The target here is a TIR domain-containing protein from Pirellulaceae, and the binder is a nanobody. The site is a patchwork of charges: the acids E113, E131, D96, D142 and E143 lie near the bases R97, K118 and R119, with small greasy spots such as L98 and V136 between them. A binder must pair with charges of both signs without leaving its own unpaired. Everything below, structures and outcomes alike, was computed; nothing was measured at the bench. Residues are numbered sequentially along each chain.

Target sequence: MPETPKETTPTPAKQKRVYVSHTEESRDLARFVSQKLRDMGIDASSDDVDAAKETEQRRRLKEEIGKSDAIVTLVTPNSLGSNWMQYEVGLATGLDRLVIPVVVDVKADQLPEQISAKRTLGLDQLDQIREMIDNVIAHSSDE

Starting nanobody: EVQLVESGGGVVQPGGSLRLSCVASRIDVGFNILAWYRQTPGNQRDWLATIRVTGRTNYADSVKGRFTVSRDNAKNTVYLQMNSLRPEDTALYYCRDLGTMYWGQGTLVTVSS

Folding the sequences together gives this model.
Amino acid sequence: MPETPKETTPTPAKQKRVYVSHTEESRDLARFVSQKLRDMGIDASSDDVDAAKETEQRRRLKEEIGKSDAIVTLVTPNSLGSNWMQYEVGLATGLDRLVIPVVVDVKADQLPEQISAKRTLGLDQLDQIREMIDNVIAHSSDE
Amino acid sequence: EVQLVESGGGVVQPGGSLRLSCVASRIDVGFNILAWYRQTPGNQRDWLATIRVTGRTNYADSVKGRFTVSRDNAKNTVYLQMNSLRPEDTALYYCRDLGTMYWGQGTLVTVSS
Repeated sequence: MPETPKETTPTPAKQKRVYVSHTEESRDLARFVSQKLRDMGIDASSDDVDAAKETEQRRRLKEEIGKSDAIVTLVTPNSLGSNWMQYEVGLATGLDRLVIPVVVDVKADQLPEQISAKRTLGLDQLDQIREMIDNVIAHSSDE
Repeated sequence: EVQLVESGGGVVQPGGSLRLSCVASRIDVGFNILAWYRQTPGNQRDWLATIRVTGRTNYADSVKGRFTVSRDNAKNTVYLQMNSLRPEDTALYYCRDLGTMYWGQGTLVTVSS
């Protein structure tokens, strides 16, 4: 399709919304990543994961994922032993949301399969997130 | 480094069929969103089809009903089955994961009238 089916087809007015998922130990890193995303015009939020209130956190996570165009999952040494990260990646995937792992201070061979099988970004690649979201939005509303 | 290598292009008559393949390395096709595009000389690349991690598929109107995207996780391969080919389907075809900024070499499909 010449003008209509180009990769630049529709850029609706809606601001891109991203949920930055992290462990409580990575709160400062999540704030940094969220601010970098906001500087790029992305509506980014980063609520703490609180395992002590698991039922409420599961409900909030599902709500945040449902509102979001993409889920940025911070993968740090502190998150590798956490079943919560695997749960949220599985939930976001099951809801057909784009999952973008941002890996910090973790070697590739330490990554769980759900992460290592995906394309991952480092902190120096956050500017790629906007284009990744644009590509998904542009080609996901076939109905 | 992630690589996506397209193959299966060739010359076919109108009304014919071809199946294109896209073999991925360094990522698993079952864990990523992959899409097919095509490009004619002097034009931008046109999106054709997407297959999502859940297996849900989407198609551009120009190919809906004629093209089918599928995947084989064991071979780490995504396919584009192209049926009822027309001369206007002549193009260089590309496979892309949505996280990449780069395009592969593509595979040429020529539908000769």

The starting nanobody was the first working design. Each later design is compared with the working design of its moment.

## Design 1: D28E and R52S

Two binder residues changed. D28, in CDR1, paired backbone to backbone with the target's A117 but sat near the like-charged E113. R52, in CDR2, formed a salt bridge with D96 and hydrogen-bonded to its backbone. The double swap ranked far lower, so the working design stayed. The model could not place E28 or S52 reliably against the target, so the contacts do not show which swap did the harm.

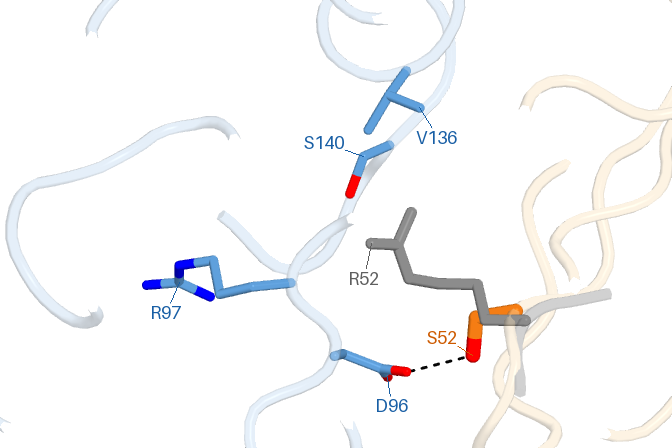
Close-up of R52S near the target's D96, R97, V136 and S140, with the old side chain gray, the new one orange and the target's residues blue. In every panel, a dashed line is a polar contact in that particular model; the text follows the consensus of the predictions, so the two can differ.

## Design 2: F31V and M101A

F31, in CDR1, lay against the target's Q114 and A117, and its backbone hydrogen-bonded to K118. M101, in CDR3, covered Q128 and E131. Predicted affinity fell with this pair, and the working design was kept. V31 held A117 and the K118 backbone bond but lost Q114; A101 reached nothing steadily. N58 gained contact with S140. Both new side chains are smaller, so lost contact area is a likely reason.

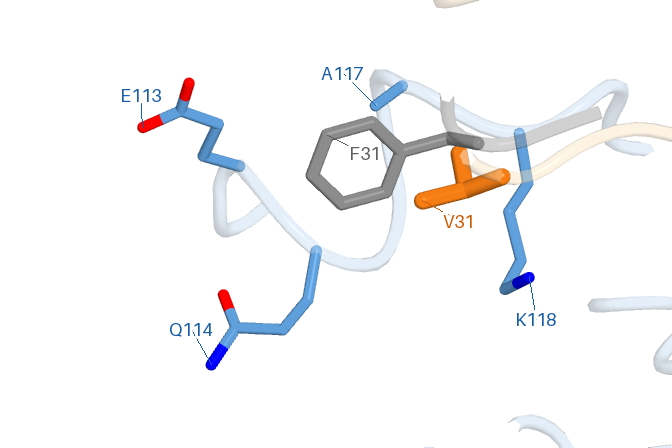
Close-up of F31V near the target's E113, Q114, A117 and K118.

## Design 3: V53Q

V53, in CDR2, touched only the target's T93. Swapping it alone for glutamine was expected to enhance affinity by a large margin, and V53Q became the working design. Q53 kept T93, added contact with D96 and a backbone hydrogen bond to it, and reached the backbone of R97 with its side chain. Nearby, I33 met the target's L98 and T54 gained a backbone bond to D96, while R52 gave up its salt bridge there. A polar amide probably suits this polar loop better than valine does.

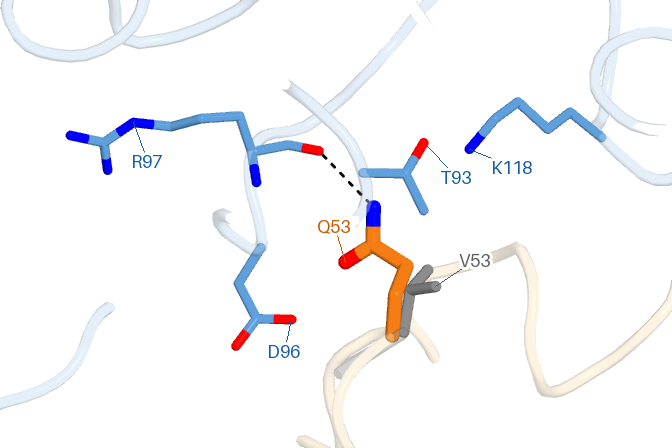
Close-up of V53Q near the target's T93, D96, R97 and K118.

## Design 4: L98V

The binder's L98, in CDR3, rested against the target's V136. Valine in its place was predicted to be harmless: the design scored about level, and the working design was retained. V98 still met V136, also touched N135, and formed a backbone hydrogen bond to N135. One greasy side chain replaced another, which may be why little changed.

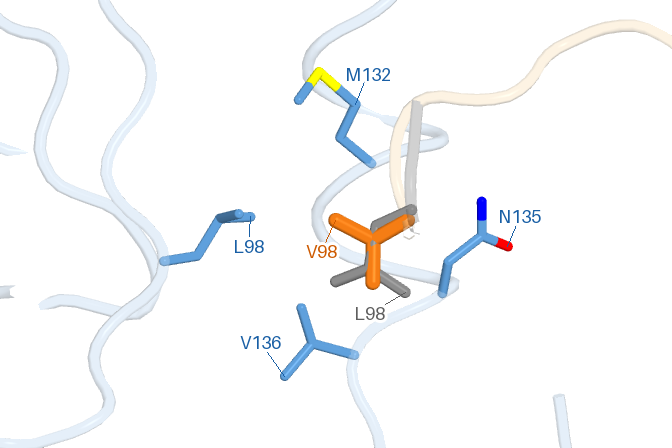
Close-up of L98V near the target's L98, M132, N135 and V136.

## Design 5: F31V and T50D

F31 still covered Q114 and A117, with its backbone bonded to K118. T50, in CDR2, came only marginally near H139. Together the swaps were predicted to be very harmful, and the design was set aside. V31 again lost Q114, and D50 made no more of H139 than threonine had. Q53 gained a hydrogen bond to K118 but lost its contact with D96; I27 left R119, and R52 lost its bond to the D96 backbone. D50 added a negative charge that found no partner in the model, a plausible cost, though the swaps were not separated.

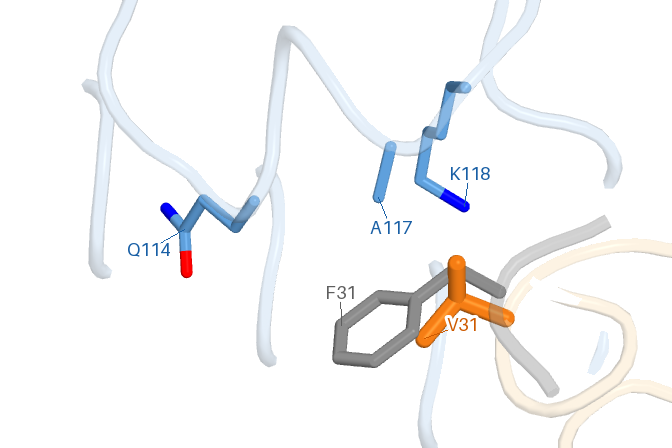
Close-up of F31V near the target's Q114, A117 and K118.

## Design 6: N32P and R52K

N32, in CDR1, used its side chain to hydrogen-bond to the backbones of A117 and R119. R52 did the same to the backbone of D96 and lay against that residue. With both swapped, the design ranked far lower and was not carried forward. The nanobody shifted on the target. P32 made no steady contact, while K52 touched D96 and S140 and hydrogen-bonded to S140. R96, T100 and M101 found new partners in N135, K118 and M132, but V2 and I27 left R119 and D28 lost its backbone pairing with A117. Proline's side chain cannot hydrogen-bond as asparagine's did, which may have contributed.

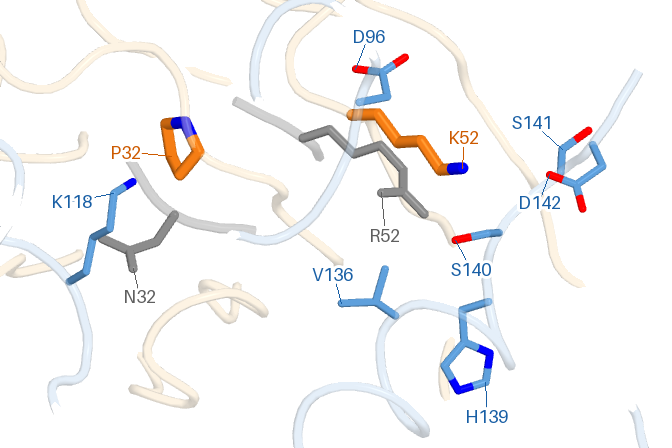
Close-up of N32P and R52K near the target's D96, K118, V136, H139, S140, S141 and D142.

## Design 7: T54I and Y59K

T54, in CDR2, touched G94 and D96 and hydrogen-bonded to D96 through both backbone and side chain. Y59 had no steady partner. This pair was inferior by the score, and by a wide margin, so the working design stood. I54 kept only its contact with D96, and K59 lay against E143. R52 regained a salt bridge with D96 and the binder's L98 touched N135, but Q53 lost both its contact with D96 and its backbone bond there. Isoleucine's side chain cannot hydrogen-bond, a likely part of the loss.

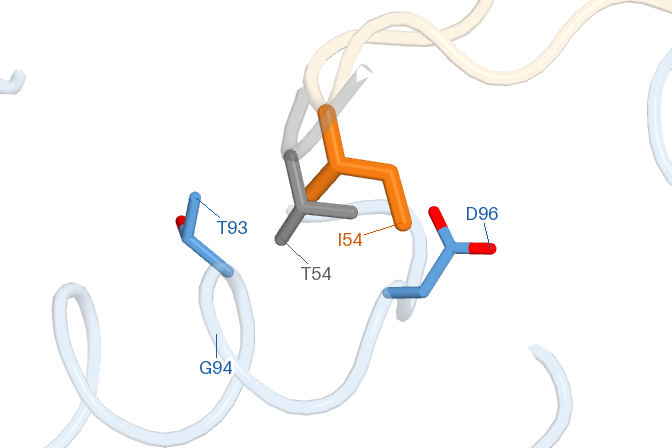
Close-up of T54I near the target's T93, G94 and D96.

## Design 8: N32T and T54N

These swaps returned to two hydrogen-bonding positions: N32, bound to the backbones of A117 and R119, and T54, bound to D96 and touching G94. Each received another polar side chain. The result was expected to reduce affinity sharply, and the working design remained. No trustworthy placement emerged for T32 or N54, so the cause stays open.

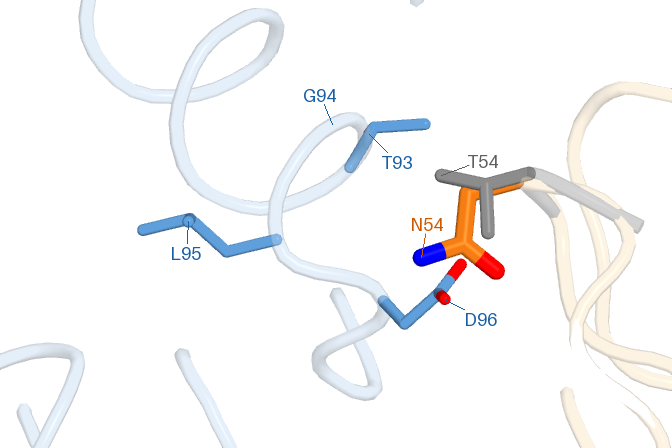
Close-up of T54N near the target's T93, G94, L95 and D96, with the variant laid onto the earlier design's pose.

## Design 9: Q53P

Q53 touched T93 and D96, made a backbone hydrogen bond to D96, and bonded through its side chain to the backbone of R97. Proline, swapped in alone, was predicted to be harmful, and the working design kept its glutamine. P53 touched only T93. I27 gained A117 and the binder's L98 gained N135, but N32 lost its bond to the R119 backbone. Proline has no side-chain amide to replace glutamine's, which fits the drop.

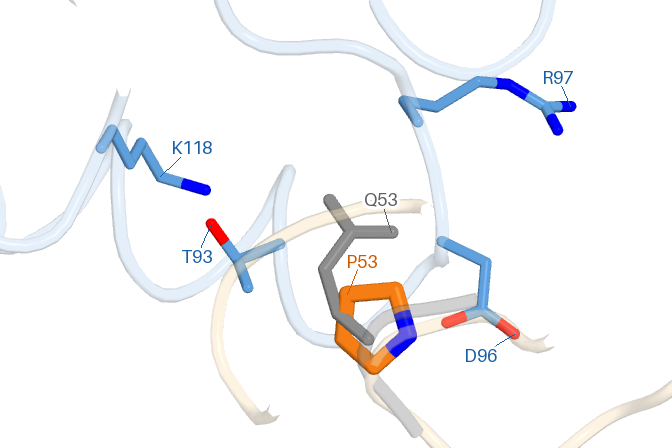
Close-up of Q53P near the target's T93, D96, R97 and K118.

## Design 10: T50I and D97S

T50 still had only a marginal approach to H139. The binder's D97, in CDR3, formed a salt bridge with the target's R119. Predicted affinity fell a long way when both were swapped, and the design was dropped. I50 gained nothing at H139, and S97 had no steady contact. V2, I27 and T100 also lost their contacts with R119. Serine carries no charge to pair with R119, a plausible reason, though T50I may have contributed.

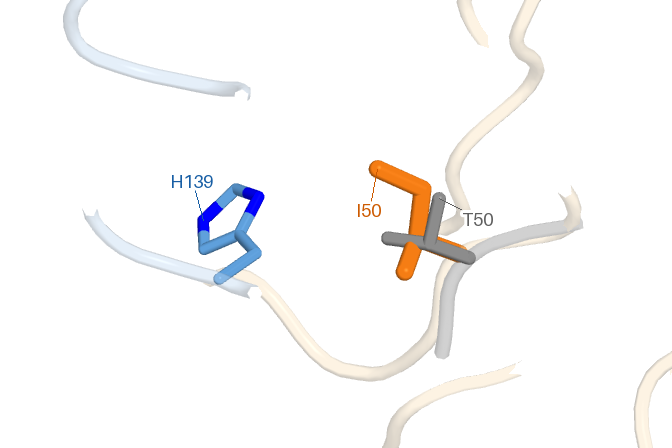
Close-up of T50I near the target's H139.

## Design 11: R52I and R56S

Both arginines sit in CDR2 and faced D96: R52 touched it and hydrogen-bonded to its backbone, while R56 formed a salt bridge with it. Losing both ranked the design far lower, and the working design was unchanged. The model gave no dependable position for I52 or S56. Removing two positive charges beside an acid could well be costly, but the share of each swap is unknown.

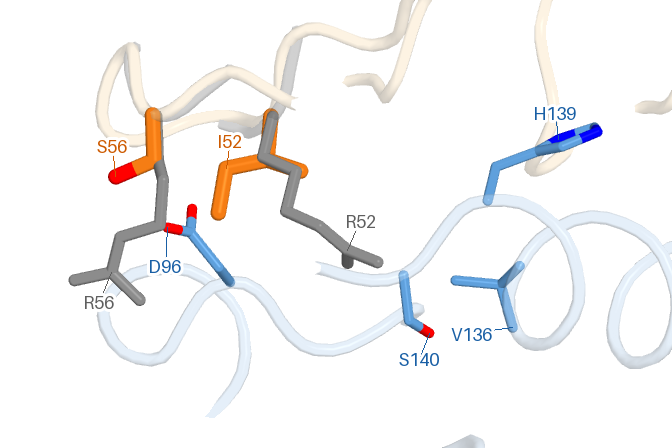
Close-up of R52I and R56S near the target's D96, V136, H139 and S140, with the variant laid onto the earlier design's pose.

## Design 12: F31E and L98Q

F31 touched Q114 and A117, with its backbone bonded to K118; the binder's L98 rested on V136. The two swaps together were superior by the score, by a large margin, and this pair became the working design. E31 kept A117 and the backbone bond and added a salt bridge with K118. Q98 touched the target's L98 and formed a backbone hydrogen bond to N135. N32 also met K118, I33 met V136, and R52 bonded to the V136 backbone. An acid facing a lysine is a likely benefit, but the pair was never split, so neither swap can claim the gain.

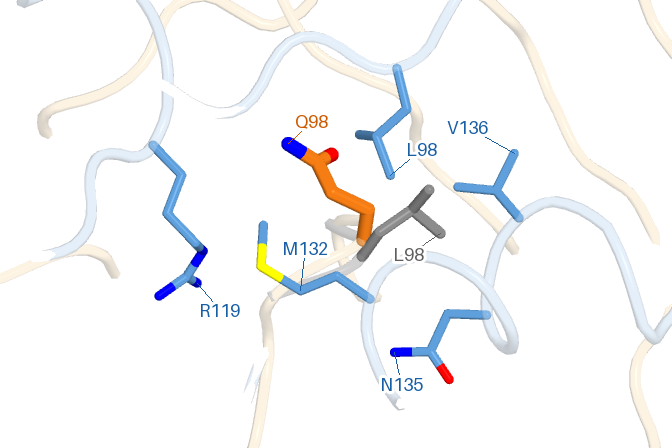
Close-up of L98Q near the target's L98, R119, M132, N135 and V136.

## Design 13: R52L

R52 now hydrogen-bonded through its side chain to the backbones of D96 and V136 and touched D96. Leucine there, tested alone, made almost no difference to predicted affinity, and the working design kept its arginine. L52 touched D96 but made neither hydrogen bond, and K64 lost its salt bridge with D142. The listed contacts do not explain why these losses cost so little; perhaps Q53 and T54 hold D96 well enough.

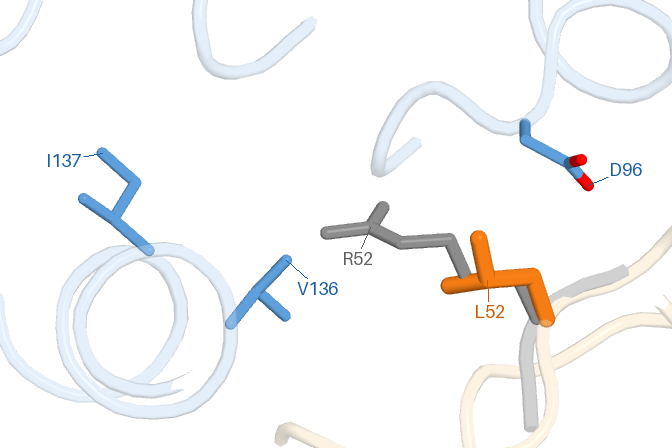
Close-up of R52L near the target's D96, V136 and I137.

## Design 14: R26S and R96W

R26, in CDR1, lay at the margin near S116, and the binder's R96, in CDR3, was similarly loose near E131 and N135. This pair ranked lower, so the working design held. S26 stayed marginal, while W96 lay against N135 and V136. Q98 gained a side-chain bond to the backbone of V99 but lost its backbone bond to N135, and R52 lost its bond to the V136 backbone. W96 gave up a positive charge near E131, which may have outweighed its extra contact.

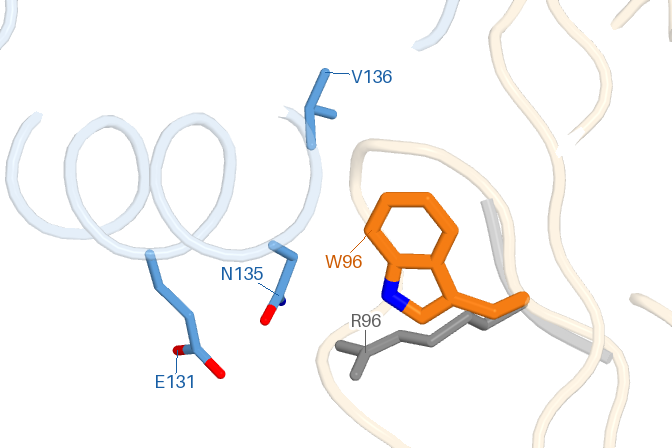
Close-up of R96W near the target's E131, N135 and V136.

## Design 15: G99P

G99, in CDR3, made a backbone hydrogen bond to R119. Proline alone at this position was expected to reduce affinity greatly, and the working design was left as it was. P99 touched the target's L98, M132 and V136 and made a backbone bond to N135, while T100 and Y102 met R119. In exchange, N32 lost K118, R52 lost the V136 backbone, and K64 lost D142. More greasy contact evidently did not compensate; proline's stiffer backbone may suit this loop poorly.

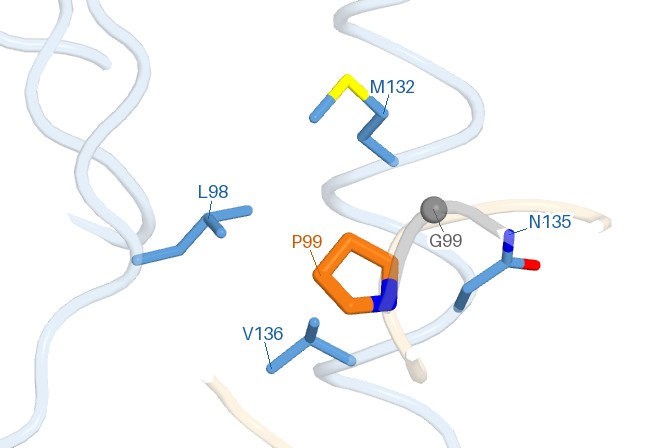
Close-up of G99P near the target's L98, M132, N135 and V136, with the old binder laid onto the new pose.

## The best design and what the site wants

The best design carries V53Q, F31E and L98Q, and it ranks far higher than the starting nanobody.

Final nanobody: EVQLVESGGGVVQPGGSLRLSCVASRIDVGENILAWYRQTPGNQRDWLATIRQTGRTNYADSVKGRFTVSRDNAKNTVYLQMNSLRPEDTALYYCRDQGTMYWGQGTLVTVSS

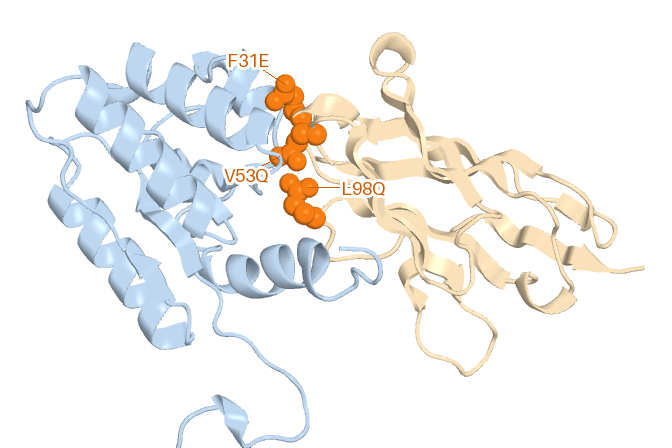
The whole final complex, with the target pale blue, the binder pale orange, and the side chains that differ from the start shown as orange spheres.

The clearest lesson is at binder position 53, where single swaps favor glutamine over both valine and proline beside T93, D96 and R97. At 99, the predictions favor glycine over proline.

Other lessons are less certain because swaps came together. Position 31 seems to want an acid facing K118, and valine appeared there only in designs that ranked lower. At 98, leucine and valine scored alike, while glutamine arrived in a winning pair. The predictions also favor keeping N32 for the backbones of A117 and R119, T54 for D96, and D97 for R119, though every swap at these three had a companion.

Position 52 is more tolerant: leucine alone was harmless in the later design, while serine, lysine and isoleucine fared badly only alongside other swaps. R56 may matter for D96, but it was never tested alone.

Overall, the predictions favor polar side chains along the D96 loop and acids facing K118 and R119. They advise against proline at 53 and 99, and suggest caution about adding charges without partners or trading a hydrogen-bonding side chain for a greasy one.